# Side-chain changes in a minibinder against a bacterial ribbon-helix-helix domain-containing protein

The target was a ribbon-helix-helix domain-containing protein from Bacteria.

Target sequence: MTEQSHDMDQVSRSITINGRRTSIRMERSVWQSLSEIAENEEARLRDLIAMIDDIRGDNGLTASLRVFIINYYRAHSIMQPASATGGKKAGSPRIEAVLATLR

Starting binder sequence: SFLVEMLREKAREQGMSRRWFRRMLRRFGLPPPADEAADAAAADDDAAVSPADLAIFKSFLREFMSLA

Predicted starting complex, target first:
């Protein structure tokens, strides 16, 4: 790993969630994304994490946080007006690019 | 707040009142909708949240998680 890979560095934070201390180890870029979401939502980072911990069930906390980040930004993309971006033609380049990642 | 607006639309679709939704947001540390900030000081927003209400709101959050 080079110094240029600071975004990939694992960062551990200890956070009190629902009365228990939880140590969370994730990439720096994942922490940055969560912090950005918390700022956008005017919420405390700890409360955002506690919310995800509450709904994750048997899934791992860090896996659930990464999925939340992905879903948050994907939902933002979906909320763009459909008439402005597409859905106009079957087989659009965007769709084909996504399908290619599945093979 | 993007998350709050998405959750508000879901709550409206499911017939939950504005007061119910503000109470849930407070329980989870989310700010009230900007156009309802004055209403957030209402005393009923401090009421305890029932397990049934928690389950409903958590279902909205889980549905959000399944958008991927």

All structures and outcomes here were computed predictions, not laboratory measurements.

## 1. Positions 13 and 58

With E to R at position 13 and K to R at position 58, the mutant was predicted to match the template, the best design so far, as a binder. Position 13 made no stable contact in either form. R58 kept the lysine's contact with target I55 and added a salt bridge to target D54, without evident benefit. The starting design remained the template.

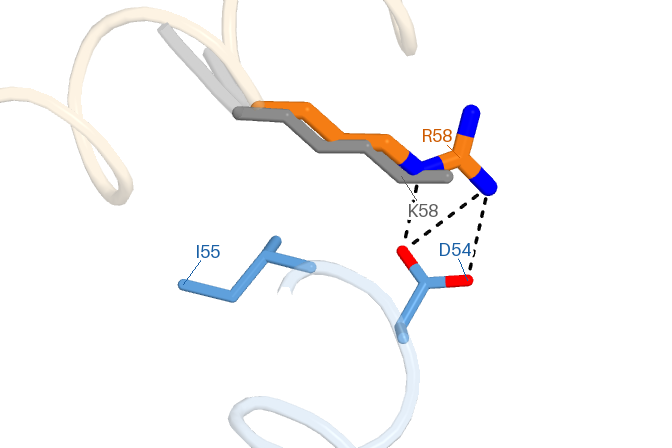
K to R at position 58 beside target D54 and I55, with the old side chain gray, the new one orange and target residues blue. In every panel, a dashed line is a polar contact in that particular model; the text counts only contacts that most of the models share.

## 2. Positions 40 and 63

The binder with A to D at position 40 and E to S at position 63 was a weaker predicted hit than the template and was dropped. Neither position engaged the target before or after, although binder F64 lost contact with target A75. Both changes lay in helices, which aspartate and serine support poorly, so the cost may have been indirect.

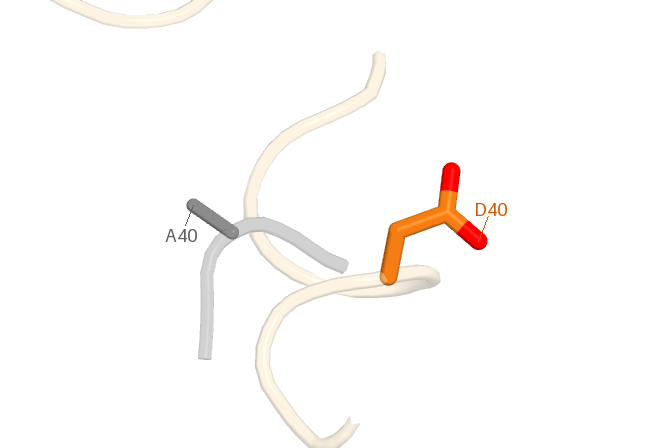
A to D at position 40, with the old binder laid onto the new pose and no target residue near enough to draw.

## 3. Positions 30 and 65

The mutant carrying L to F at position 30 and M to L at position 65 underperformed the template in predicted binding and was set aside. Its placement on the target was uncertain. In the template, loop residue L30 grazed target A43 and M51, while M65, in the fourth helix, lay against target I52, I55 and F68. Branched leucine may have fitted that hydrophobic patch less well than flexible methionine, but either change could have been responsible.

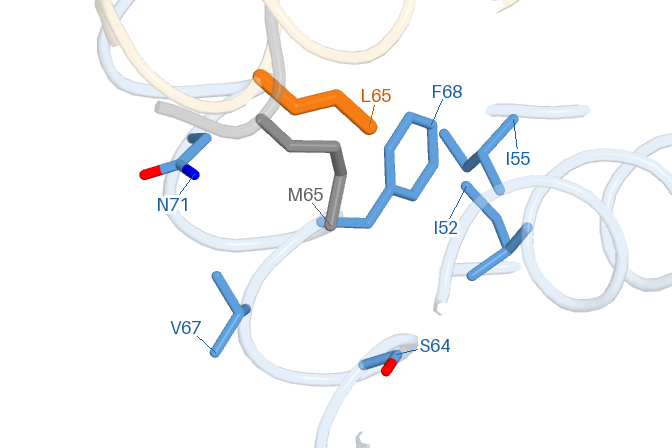
M to L at position 65 among target I52, I55, S64, V67, F68 and N71.

## 4. Positions 58 and 61

The effect of K to N at position 58 with L to Y at position 61 was predicted to be much weaker binding, and the template stood. No reliable binding arrangement emerged. In the binder's fourth helix, K58 had rested on target I55, and L61 on target M51 and I55. Asparagine offered less nonpolar reach, and tyrosine may have been too bulky or polar for this surface.

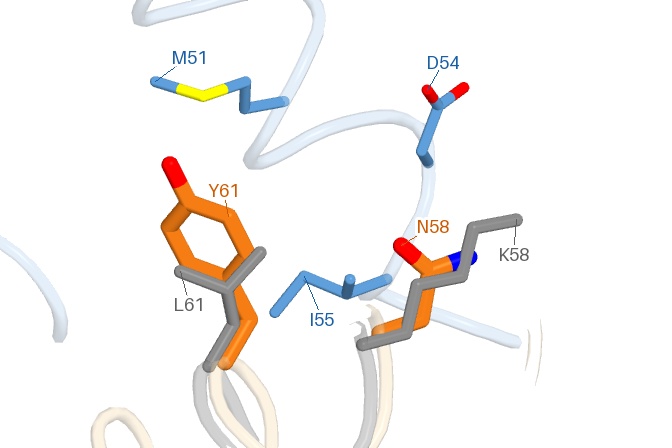
L to Y at position 61 and K to N at position 58 near target M51, D54 and I55.

## 5. Positions 62 and 64

For this binder, R to Q at position 62 with F to R at position 64 was predicted to hinder binding, and neither was kept. The mutant could not be placed with confidence. Binder R62 had lain along target I55 and hydrogen-bonded to its backbone, while binder F64 had met target Y72 and A75. Glutamine may have been too short for the first role, and a charged arginine ill suited to the second.

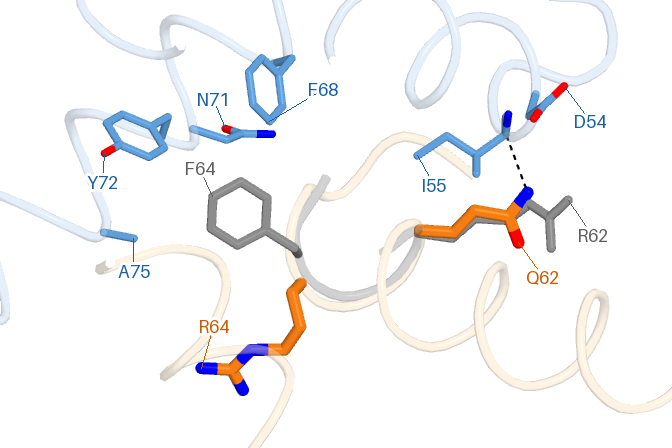
R to Q at position 62 and F to R at position 64 near target I55, F68, Y72 and A75.

## 6. Positions 3 and 30

When L to R at position 3 and L to V at position 30 were introduced, the template was predicted to be the better binder by far, so it stayed. The mutant's docking was unresolved. L3, in the first helix, had touched target E41 and hydrogen-bonded to it through the backbone. Arginine might seem a natural partner for glutamate, but nearby target F68 and Y72 probably favored a nonpolar group. The smaller valine in the binder's loop may also have contributed.

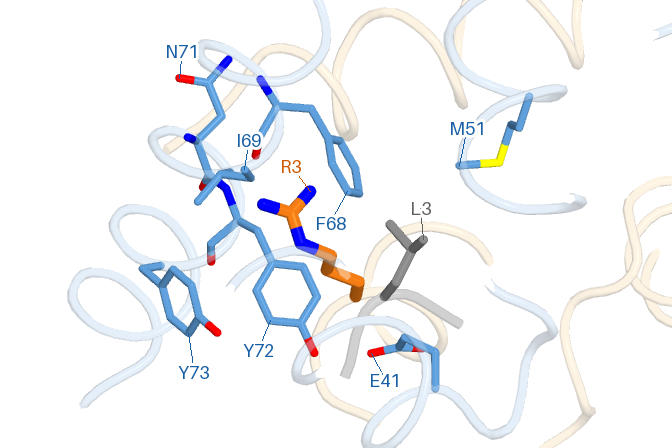
L to R at position 3 near target E41, M51, F68 and Y72, with the mutant laid onto the earlier design's pose.

## 7. Positions 2 and 64

The binder with F to K at position 2 and F to I at position 64 was a far weaker predicted hit than the template and was discarded. It had no dependable pose. Binder F2 had nestled against target Y72, A75, H76 and M79, sharing the first two with binder F64. Replacing both rings, one with a charged group, probably left this largely nonpolar face poorly covered.

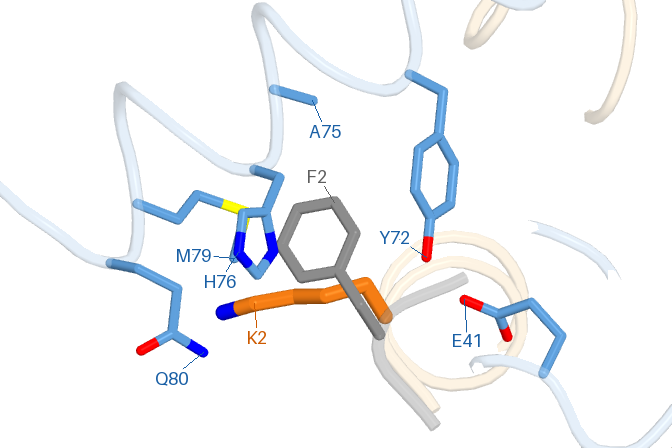
F to K at position 2 near target E41, Y72, A75, H76 and M79.

## 8. Positions 1 and 2

The mutant combining S to A at position 1 and F to M at position 2 outperformed the template in predicted binding and replaced it. A1 still touched target E41 but lacked the serine's hydrogen bond. M2 preserved the contacts of F2, suggesting that this site needed hydrophobic character more than a ring. Binder L3 now reached target F68, while binder F64 left target A75. The gain could not be assigned to either change alone.

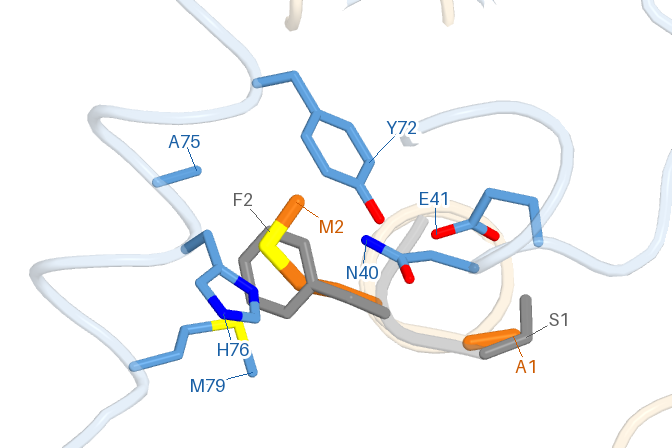
F to M at position 2 and S to A at position 1 beside target N40, E41, Y72, A75, H76 and M79.

## 9. Positions 3 and 58

The expected effect of L to F at position 3 with K to R at position 58 was stronger binding, and this mutant became the template. F3 retained the leucine's contacts with target E41 and F68 and extended to target M51 and Y72. In the previous template K58 already formed a salt bridge with target D54 and touched target I55, and R58 did the same. The larger ring at position 3 was therefore the more plausible cause, though it was not tested alone.

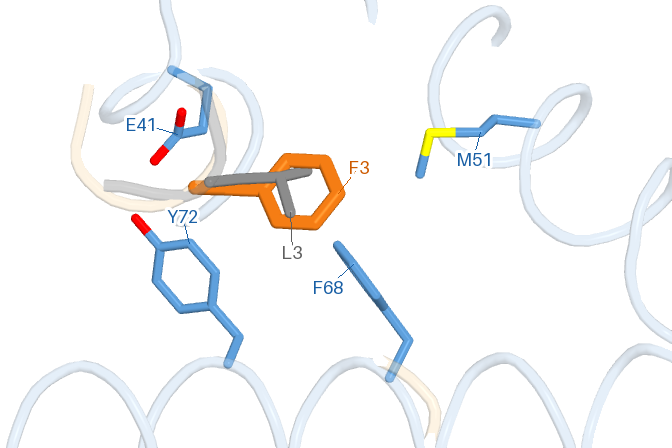
L to F at position 3 among target E41, M51, F68 and Y72.

## 10. Positions 29 and 61

For this binder, G to N at position 29 with L to Q at position 61 was predicted to hinder binding severely, and both were rejected. The modelled complex was unreliable. Loop residue G29 had only brushed target D47, whereas L61 had covered target M51 and I55. Like tyrosine earlier, glutamine brought a polar group to that nonpolar patch, although losing glycine could also have strained the binder's loop.

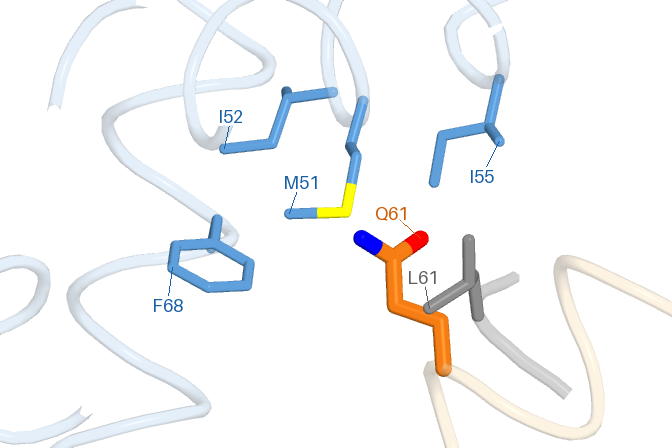
L to Q at position 61 near target M51, I52, I55 and F68.

## 11. Positions 6 and 67

When M to W at position 6 and L to F at position 67 were introduced, the template was predicted to be outperformed as a binder, and both were carried forward. W6 lost the methionine's contact with target A75. Near the binder's C terminus, however, F67 lay against target N71, R74, A75 and I78, where leucine had made no lasting contact. Binder A1 also gained a backbone hydrogen bond with target N40. The surface newly covered by F67 offered the simplest explanation.

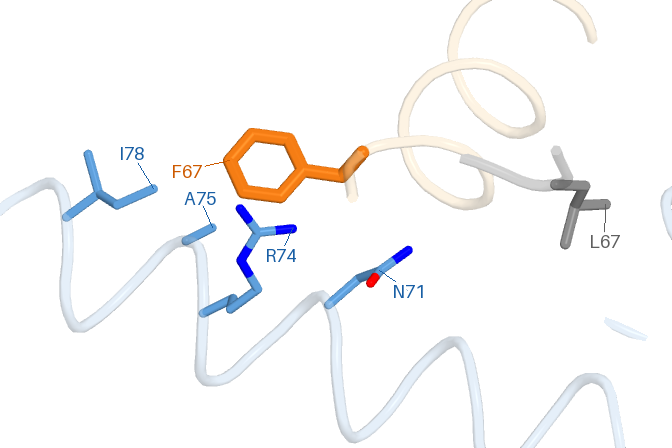
L to F at position 67 beside target N71, R74, A75 and I78, with the old binder laid onto the new pose.

## 12. Positions 9 and 16

The binder with E to R at position 9 and M to R at position 16 was a comparable predicted hit to the template, which was retained. R9, in the first helix, reached target M79, which the glutamate had not. Position 16, in a loop, stayed out of the interface. The added peripheral contact apparently counted for little.

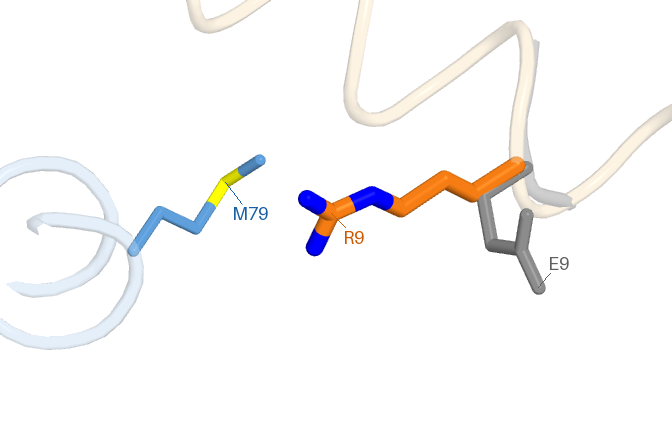
E to R at position 9 beside target M79.

## 13. Positions 3 and 65

The mutant with F to L at position 3 and M to L at position 65 fell far below the template in predicted binding and was not kept. L3 held target E41, F68 and Y72 but lost target M51. L65 kept target V67 and F68 and its backbone hydrogen bond to target N71, but exchanged target I52 and S64 for I55. Both positions remained hydrophobic, so shape and reach probably mattered as well.

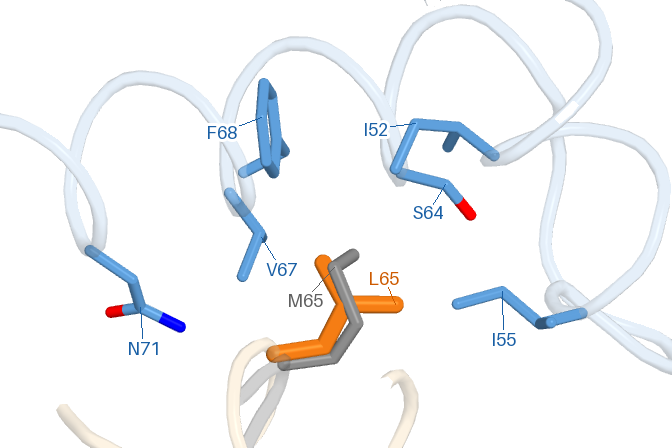
M to L at position 65 among target I52, I55, S64, V67, F68 and N71.

## 14. Positions 9 and 10

The effect of E to R at position 9 with K to E at position 10 was predicted to be weaker binding, so the template was unchanged. R9 again touched target M79, and position 10 had no persistent contact either way. Since R9 had been tolerated in mutant 12, the charge reversal at position 10 was the likelier cause, but the contacts did not explain the loss.

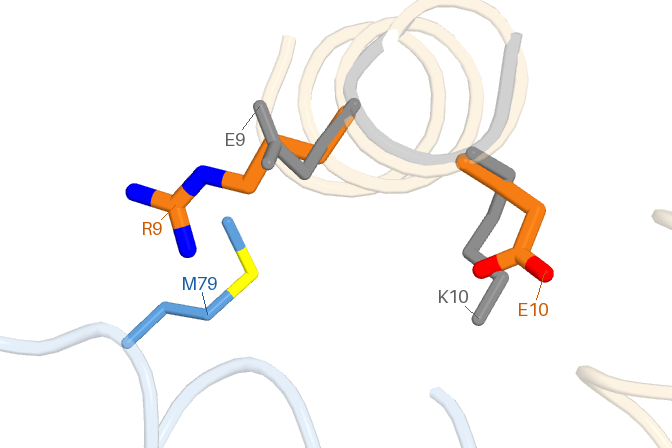
E to R at position 9 and K to E at position 10, with target M79.

## 15. Positions 4 and 67

For this binder, V to Q at position 4 with F to I at position 67 was predicted to hinder binding, and the pair was dropped. Q4 kept the backbone hydrogen bond to target E41. Binder I67 only skimmed target N71 and lost target R74, A75 and I78. As with the original leucine, an aliphatic side chain seemed unable to span the surface that the ring covered.

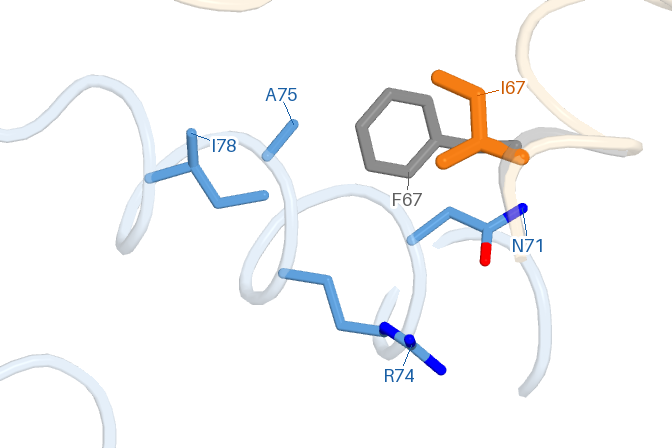
F to I at position 67 near target N71, R74, A75 and I78.

## 16. Positions 3 and 64

When F to I at position 3 and F to Y at position 64 were introduced, the template was predicted to be much the better binder, and it was kept. I3, like leucine, fell short of target M51. Binder Y64 hydrogen-bonded to target H76 but gave up the phenylalanine's contacts with target F68, N71 and Y72. Binder M2 also lost target Y72 and A75, and binder V4 its hydrogen bond to target E41. The new polar contact apparently could not offset this wider disruption.

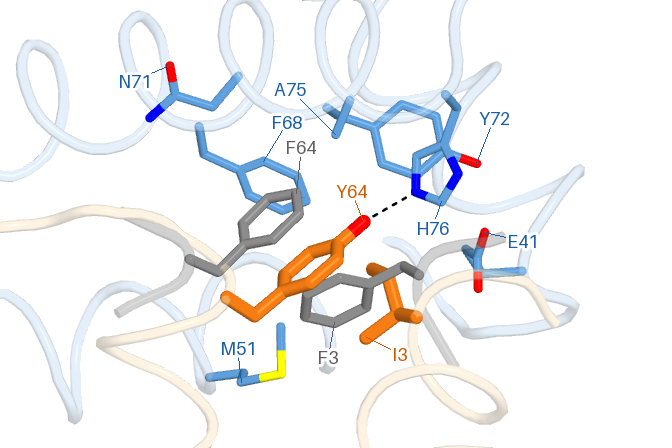
F to I at position 3 and F to Y at position 64 among target E41, M51, F68, N71, Y72, A75 and H76.

## What the predictions favored

The best design was mutant 11, which also carried the changes from mutants 8 and 9. It was predicted to bind far better than the starting design, with a confidently modelled interface.

Final binder sequence: AMFVEWLREKAREQGMSRRWFRRMLRRFGLPPPADEAADAAAADDDAAVSPADLAIFRSFLREFMSFA

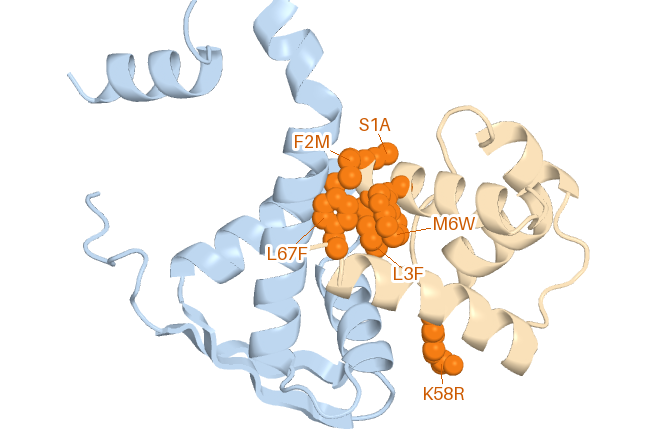
The whole final complex, with the target pale blue, the binder pale orange and side chains differing from the start as orange spheres.

Because changes came in pairs, preferences at single positions remained inferences. The predictions favored a largely hydrophobic interface built from both ends of the binder. At the N terminus, they favored methionine at position 2 against target Y72, A75, H76 and M79, and phenylalanine at position 3 reaching target M51, F68 and Y72. The backbone of binder residues 2 to 4 hydrogen-bonded to target E41.

Toward the C terminus, they favored leucine at position 61 on target M51 and I55, phenylalanine at 64 on target F68 and Y72, methionine at 65 on target I52 and F68, and phenylalanine at 67 across target N71, R74, A75 and I78. Long basic side chains suited the edge, with arginine or lysine at position 58 beside target D54 and arginine at 62 along target I55.

The predictions argued against charged or polar groups at binder positions 2, 3, 61 and 64, and against branched aliphatic replacements for F3, F64, M65 and F67. Changes away from the interface were not reliably harmless, and an extra hydrogen bond or salt bridge was no assurance of better predicted binding.